# Fitting a helical minibinder to aspartate ammonia-lyase

A protein surface that exposes aromatic rings and small aliphatic groups beside a charged arginine poses a mixed chemical problem. A partner has to cover the nonpolar area closely enough to displace water, while leaving each polar group either solvated or paired. Bacterial aspartate ammonia-lyase presented such a site to an 88-residue helical minibinder. Every structure and effect described here came from a computed prediction of the interface, with nothing measured.

Target sequence: MSGQDRKYMTQWSAQFFAAAELARRGYLVSLTLGNAPSADLIVQSPKGTRFTVDVKGQATKNFWLIQKREANPAAHFFILVYLPKSYDPPWYFIVPSDELMKKREEYARKIISRGRPYRDDLGGINWSTAHEYRDKWDCLPP

Starting binder sequence: GKARDEEDLADLLLAVMMYIAGPDLEEKRAALRLARRRAEPQKRRFDRRTYAEGRALIDEALRSPDSKESIRRLFEFAERVLRRLRRR

Predicted structure:
């Protein structure tokens, strides 16, 4: 399997794992399968609150590439999914999108303040930053 | 139609992923029973061979749900289905 095929499979596997975990936790989940412009998952909470999710997946404990969002979306979340090659259960990092954008901006400021070149299309957050949100399922609407 | 069948395949794939990620035998069996219902034969199925393959693997996994081999085979099946769903 080529490196591009592995990245493709990791990205889409992450969407299905995130959807499955949400379903296990009582959420109603619809995968958009690339047919919606701003969300990978459309979700309804057990109490009926609707929200959307973008999913990012990776198979290594590395930097998370996160695109900047200009919108100020209400009830939008990121689920970052680490997929171990051992087929051990995935790790999930649950981050409200406005919080993730703040952390993304903090990273950018740190790089610029250190005199390093910064490309916003390669922006995101470090592994250690994302790890602070591990299993933060309580961030999601009940 | 073809779009409806892709939605049905996505539903099957979700149930298979619930099995793989299931934390214990009870939840794994429940996920497999859901997956089996979603893999049942239907006249509207566009890709009947894929559903038949899934069904056979699900039935095998129900006999030994915590088997690493059963998990591996269904994960590999899920990867094949996922690749096809993304080539629209």
């Amino acid at each position: 399997m080529s490196g591009q095929d592995r990245k493709y499979m990791t990205q889409w596997s992450a969407q299905f794992f995130a959807a499955a975990e949400l379903a296990r936790r009582g959420y109603l989940v619809s995968l958009t399968l690339g047919n919606a412009p701003s969300a990978d998952l459309i979700v309804q909470s057990p109490k009926g609150t609707r929200f959307t999710v973008d999913v990012k997946g990776q198979a290594t404990k590395n930097f998370w590439l996160i695109q900047k969002r200009e919108a100020n979306p209400a009830a939008h979340f990121f689920i970052l999914v680490y997929l171990p090659k051992s087929y051990d259960p995935p790790w999930y990092f649950i981050v409200p999108s406005d919080e993730l954008m703040k952390k993304r901006e903090e990273y950018a400021r740190k790089i610029i303040s250190r005199g390093r070149p910064y490309r916003d299309d390669l922006g995101g957050i470090n592994w250690s930053t994302a790890h602070e949100y591990r299993d933060k399922w309580d961030c999601l609407p009940p | 139609g073809k779009a409806r069948d892709e939605e049905d395949l996505a539903d099957l794939l979700l149930a298979v992923m619930m099995y793989i990620a299931g934390p214990d035998l009870e939840e794994k069996r429940a996920a497999l029973r859901l997956a089996r219902r979603r893999a049942e034969p239907q006249k509207r199925r566009f890709d009947r061979r894929t559903y038949a393959e899934g069904r056979a693997l699900i039935d095998e996994a129900l006999r030994s749900p915590d088997s690493k081999e059963s998990i591996r085979r269904l994960f590999e099946f899920a990867e094949r289905v996922l690749r096809r769903l993304r080539r629209r």

The site centered on a helical stretch of the target carrying M9, W12, F16, F17, A20 and R24, flanked by the loop residues L33 and Y87. The binder laid helices 1 and 4 against it, with further contacts from helix 2 and the loop before it. Each candidate carried one substitution in the current lead, meaning the best design up to that point.

## The end of helix 1 and the adjoining loop

The first candidate carried M18V, in helix 1, where the binder's methionine rested against target A20. The modelled interaction got weaker, and the starting design remained the current lead. The variant could not be placed reliably on the target, so its contacts were unknown. An alanine projects very little from a surface, and the short valine may have failed to span a distance that methionine could cover.

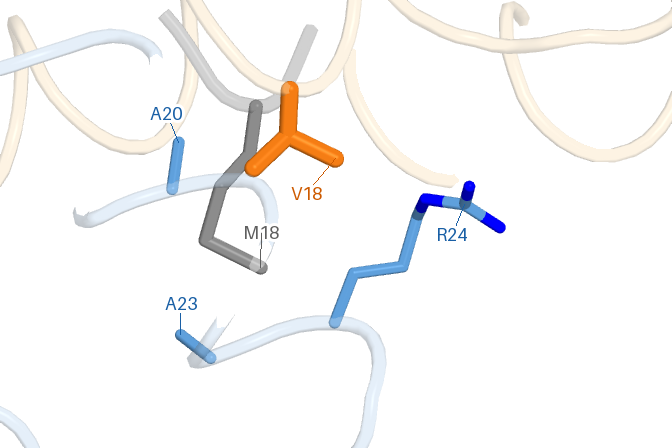
Binder substitution M18V, with the old side chain in gray, the new one in orange, and target A20, A23 and R24 in blue. Dashes in these pictures mark polar contacts in a single prediction; the text goes by what most predictions agree on, which may be fewer bonds.

In the following loop, P23F put an aromatic ring in place of a binder proline that lay against target R24. This weakened the modelled interaction, and proline stayed. No dependable binding geometry emerged. Proline restricts the backbone, so its removal may have loosened the turn between the first two helices.

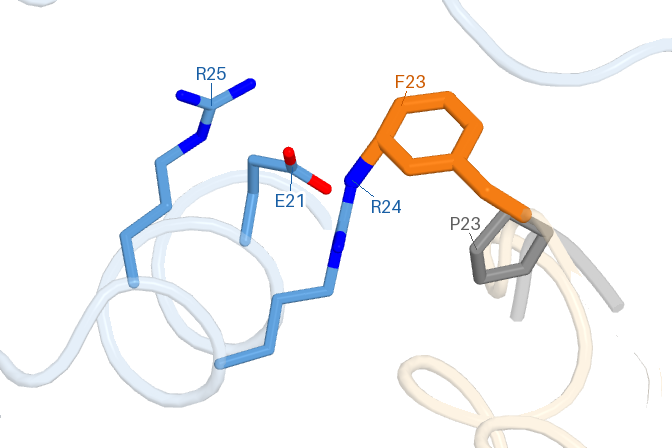
Binder substitution P23F beside target E21, R24 and R25.

## The aromatic patch and the arginine edge

Binder F75, in helix 4, touched the rings of target F17 and Y87. With F75P, the modelled interaction became weaker and the candidate was set aside. Its position on the target was uncertain. Proline both removed the aromatic ring and deprived the helix of a backbone hydrogen bond donor, and either change could have been responsible.

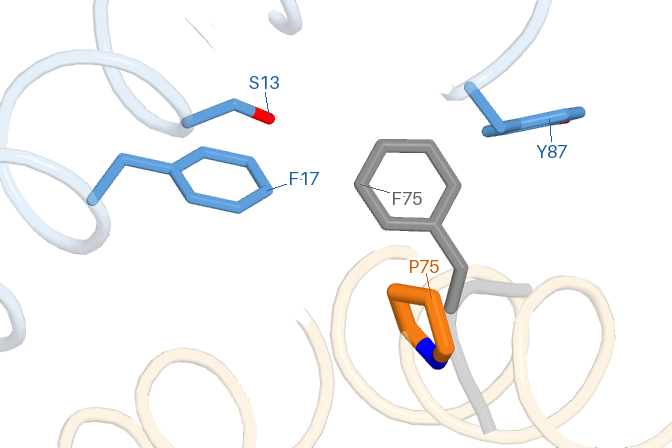
Binder substitution F75P, laid onto the earlier design's pose, with target S13, F17 and Y87.

F75V replaced the same ring, the neighbor of target F17 and Y87, with a small branched side chain. The result was a weaker modelled interaction than that of the current lead, with no well-defined complex. Valine preserved the backbone amide hydrogen, which suggested that the size or shape of the side chain mattered in its own right.

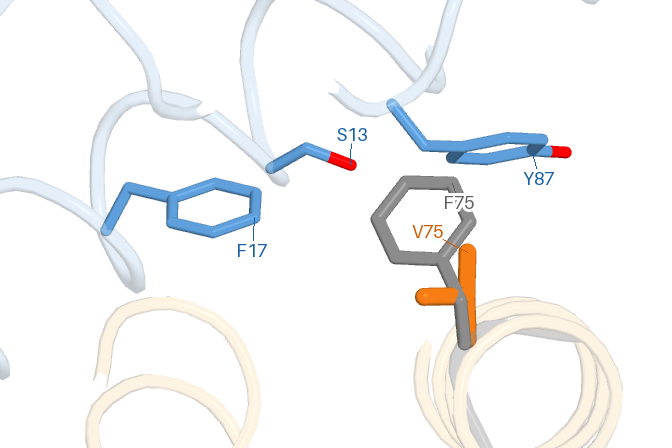
Binder substitution F75V, superimposed on the earlier design's pose, with target S13, F17 and Y87.

Back in the binder loop, P23V exchanged the proline next to target R24 for a residue of similar size. The modelled interaction weakened, and the binding arrangement was left unresolved. Since a large and a small nonpolar replacement had both lost ground, proline's backbone constraint seemed a likelier explanation than its bulk.

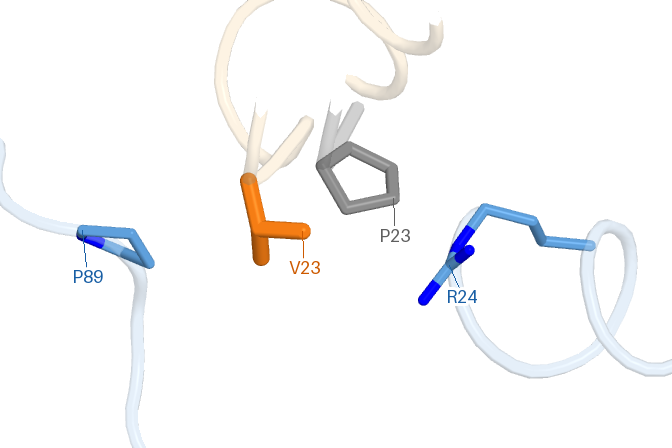
Binder substitution P23V near target R24 and P89.

F75I offered target F17 and Y87 an isoleucine instead of the binder phenylalanine they had contacted. The modelled interaction was weaker, so phenylalanine was retained. No trustworthy contacts could be assigned. Isoleucine is strongly hydrophobic, and its showing implied that nonpolar character alone could not replace a flat ring here.

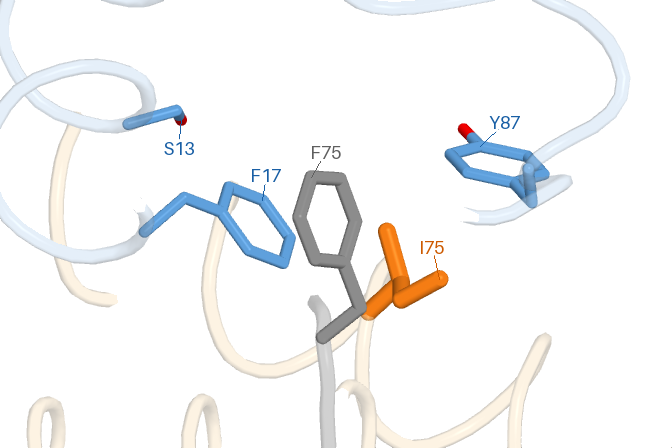
Binder substitution F75I with target S13, F17 and Y87.

Binder E27, in helix 2, formed a salt bridge with target R24. The candidate carrying E27M had a weaker modelled interaction and was dropped. Although its placement was unreliable, the chemistry suggested a cause: methionine has roughly the reach of glutamate, but no negative charge to pair with arginine's guanidinium group.

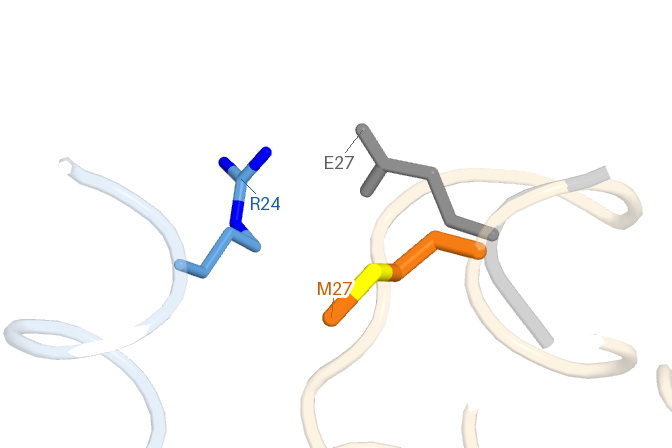
Binder substitution E27M opposite target R24.

## The nonpolar center and its borders

L82K put a charged residue into helix 4, where the binder's leucine nestled among target M9, W12 and F16. It made the modelled interaction weaker, and leucine stayed. The prediction did not settle on a bound arrangement. Burying a lysine among these nonpolar groups would probably have stripped water from its ammonium group without supplying a counter-charge.

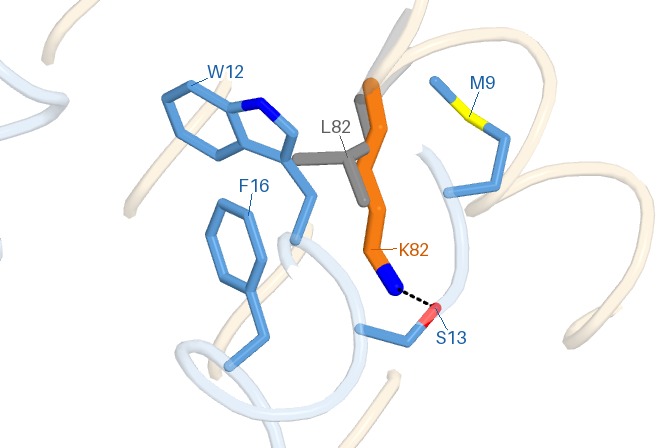
Binder substitution L82K among target M9, W12, S13 and F16.

E27I placed a branched hydrocarbon where the binder's glutamate had paired with target R24. Relative to the current lead, the modelled interaction got weaker, and the new contacts could not be established. As with methionine, loss of the salt bridge was the simplest reading.

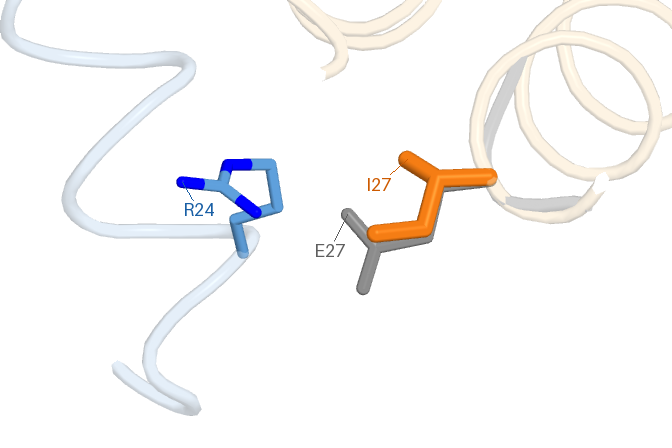
Binder substitution E27I, laid onto the earlier design's pose, with target R24.

In helix 1, A10K lengthened a binder residue whose methyl group touched target F16. The modelled interaction got stronger, and this candidate became the current lead. The lysine kept the contact with target F16 and also reached target L33. Its four methylene groups probably supplied extra nonpolar surface, while its charged tip may have stayed in water at the border of the site.

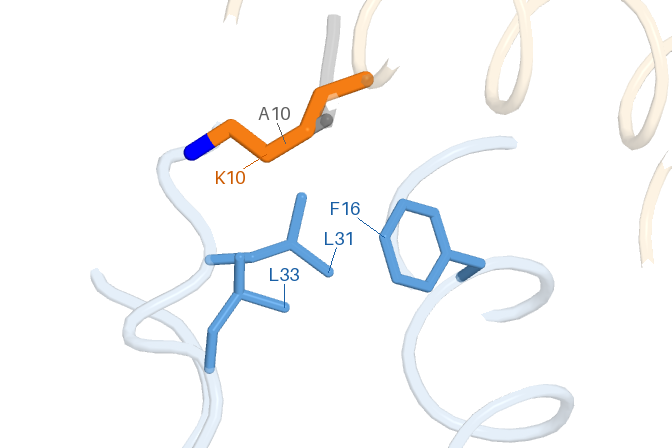
Binder substitution A10K with target F16, L31 and L33.

One helical turn along, binder L13 also leaned on target F16. Adding L13I to the design that carried K10 strengthened the modelled interaction, and the substitution was carried forward. Isoleucine touched the same target residue, so the contacts did not explain the gain. Moving the branch closer to the backbone may have refined the fit against the ring.

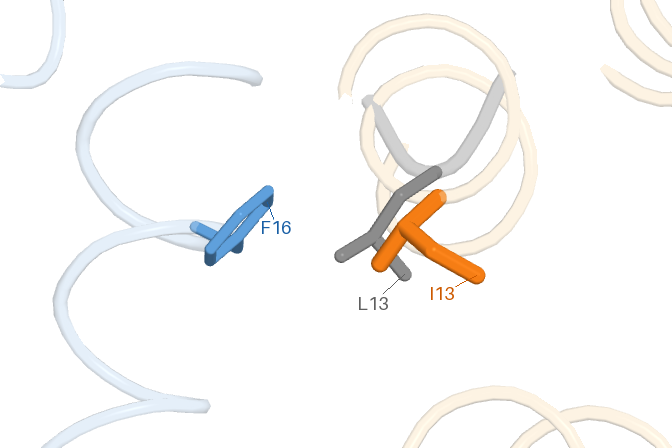
Binder substitution L13I against target F16.

## Around target F17 and R24

F75E introduced a carboxylate where the binder's phenylalanine met target F17 and Y87. The modelled interaction became much weaker, and the current lead was unchanged. No credible placement was found. Glutamate removed the ring and brought a strongly hydrated charge to an aromatic patch, a combination that plausibly accounted for the large loss.

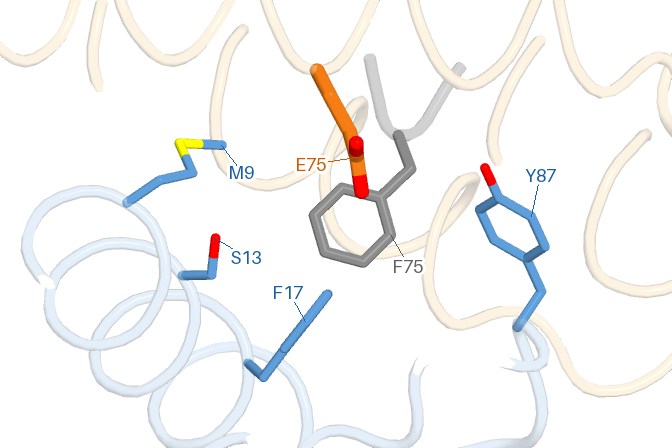
Binder substitution F75E with target M9, S13, F17 and Y87.

F75H exchanged that same phenyl group, in contact with target F17 and Y87, for an imidazole. This gave a stronger modelled interaction, and H75 joined K10 and I13 in the current lead. Histidine preserved both contacts. Of the replacements tried here, it alone kept a flat aromatic ring, which pointed to that shape as the requirement. The contacts did not reveal why it surpassed phenylalanine, though a smaller, more polar ring might have suited a partly exposed position.

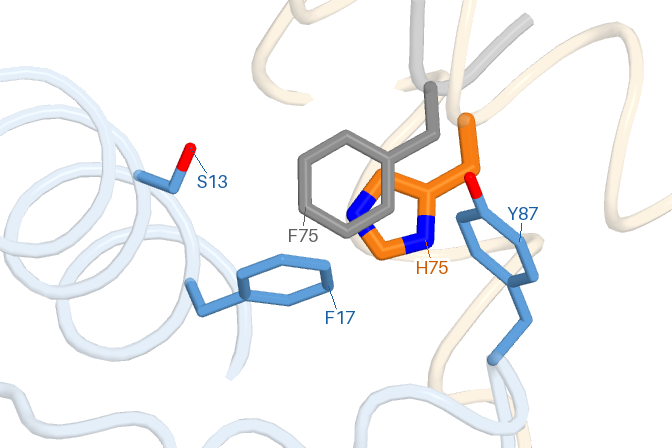
Binder substitution F75H beside target S13, F17 and Y87.

Target F17 was also touched from helix 1, by binder I20. When I20F placed a ring there, the modelled interaction weakened sharply, and isoleucine was kept. The geometry of this complex was uncertain. Binder M17, A21 and H75 already clustered around the same target residue, so there may have been no room for a larger, rigid side chain.

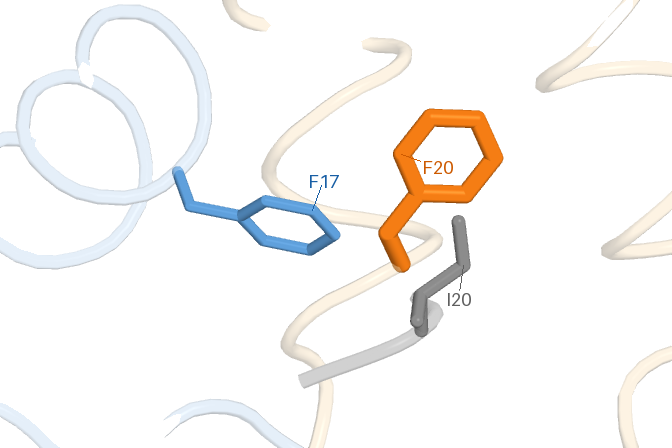
Binder substitution I20F next to target F17.

E27H replaced the binder's salt-bridge partner for target R24 with a polar ring. A far weaker modelled interaction followed, without a reliable bound structure, and glutamate stayed. Histidine can form hydrogen bonds but is mostly uncharged near neutral pH. Taken with methionine and isoleucine, it suggested that this position needed the negative charge itself.

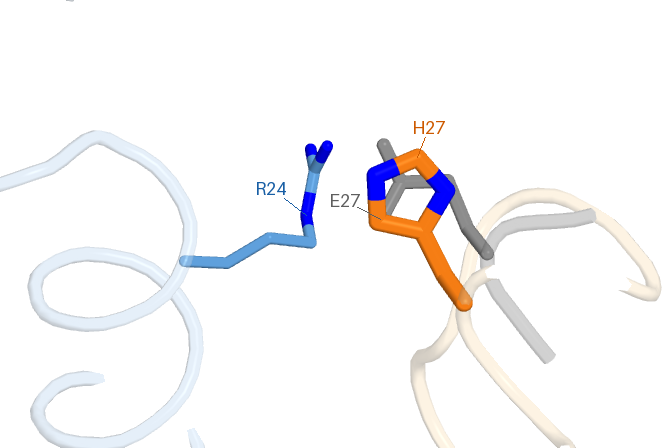
Binder substitution E27H facing target R24.

## The supporting helices and the region around target M9

A39N altered a helix 2 alanine of the binder that had no persistent contact with the target. The modelled interaction grew stronger, and the candidate took over as the current lead. Asparagine made no lasting contact either, leaving the gain unexplained at the interface. An indirect effect on the arrangement of the binder's helices was possible.

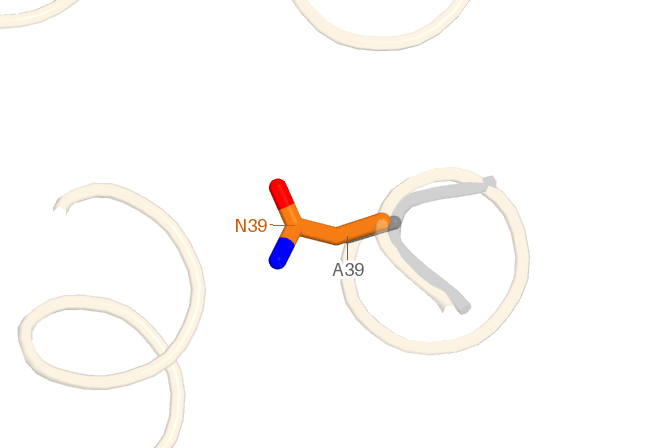
Binder substitution A39N, with no target residue close enough to be drawn.

E79K reversed the charge of a helix 4 residue of the binder that lay against target M9. The modelled interaction came out weaker, so glutamate was retained. The lysine only grazed target M9, S13 and Y87. Poorer packing on the methionine was a likely cause, and another positive charge on an arginine-rich helix may also have been unfavorable.

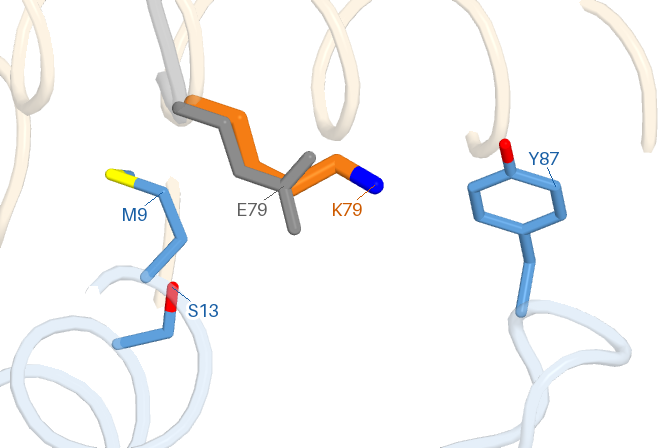
Binder substitution E79K near target M9, S13 and Y87.

L82I changed the branching of a binder leucine that, in the current lead, contacted target W12 and F16 and made a backbone hydrogen bond to that tryptophan. The modelled interaction became stronger, and the substitution was kept. Isoleucine lay against target M9 and F16, giving up the contacts with target W12. Elsewhere, binder A21 gained a contact with target P90 and binder L85 with target F16, while binder K10 lost its contact with that ring. These scattered changes suggested that the binder had settled a little differently, so the benefit may have been spread across the interface.

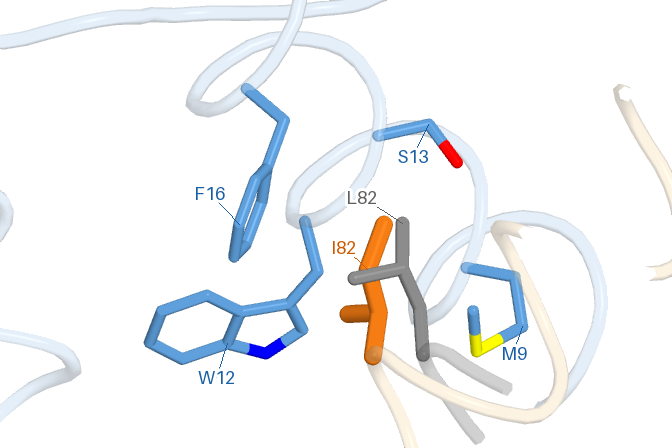
Binder substitution L82I among target M9, W12, S13 and F16.

In helix 3, R48P replaced a binder arginine that had no regular contact with the target. The modelled interaction was essentially unchanged, and the substitution was not adopted. Proline likewise stayed out of the interface, although binder R86 gained a hydrogen bond to target Y8. Proline often disturbs a helix, but any disturbance here apparently mattered little to the binding face.

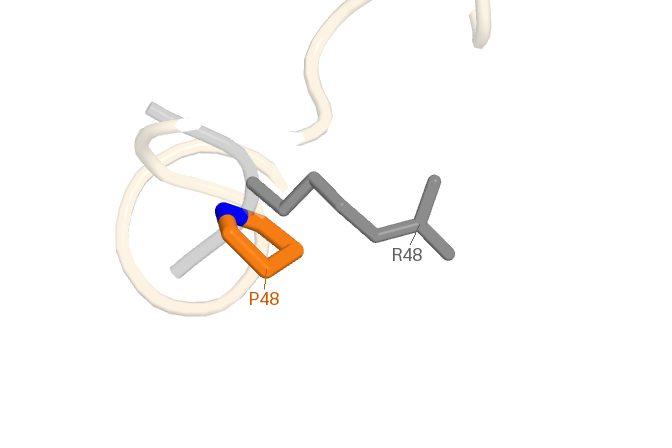
Binder substitution R48P, with no target residue near enough to appear.

## The assembled interface

The best design combined A10K, L13I, A39N, F75H and L82I. Its modelled interaction was far stronger than that of the starting binder, and its interface was predicted with confidence.

Final binder sequence: GKARDEEDLKDLILAVMMYIAGPDLEEKRAALRLARRRNEPQKRRFDRRTYAEGRALIDEALRSPDSKESIRRLHEFAERVIRRLRRR

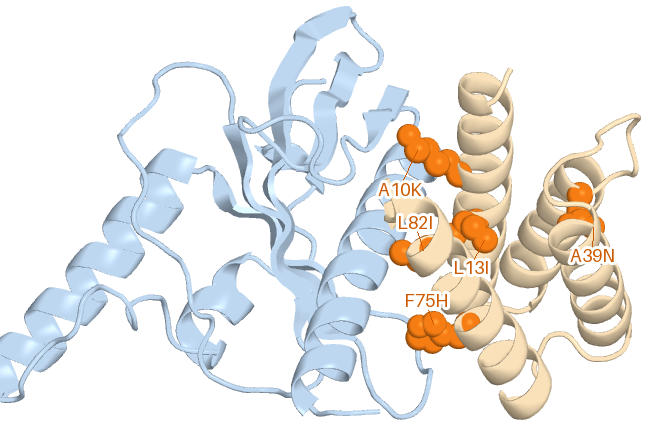
The whole final complex, with the target in pale blue, the binder in pale orange and the side chains that differ from the start as orange spheres.

The predictions favored a binder that covered target F16 and F17 with closely fitted, mostly nonpolar side chains from two helices. Binder I13, L14, M17, I82 and L85 surrounded target F16, while binder M17, I20, A21 and H75 met target F17. Shape counted as well as hydrophobicity: isoleucine was preferred to leucine at binder positions 13 and 82, and to phenylalanine at 20. Binder position 75 called for a flat aromatic ring, with histidine the best of those tried.

Around this center, the predictions favored binder E27 paired with target R24, a long lysine at binder position 10 reaching target L33, methionine at 18 over target A20 and A23, and glutamate at 79 against target M9. Binder R86 made a hydrogen bond to the backbone of target L33 in both the starting and final complexes, though no substitution tested its importance. Proline at binder position 23 and asparagine at 39 were also preferred, perhaps for their effects on the binder's own shape.

The changes to avoid in the binder, judged by predicted binding, were removing the negative charge at 27, the aromatic ring at 75 or the proline at 23, shortening the side chain at 18, enlarging the one at 20, and placing lysine at 79 or 82. Added charge appeared to suit this target at the rim, where it could plausibly remain in water, and was disfavored where it faced the aromatic center.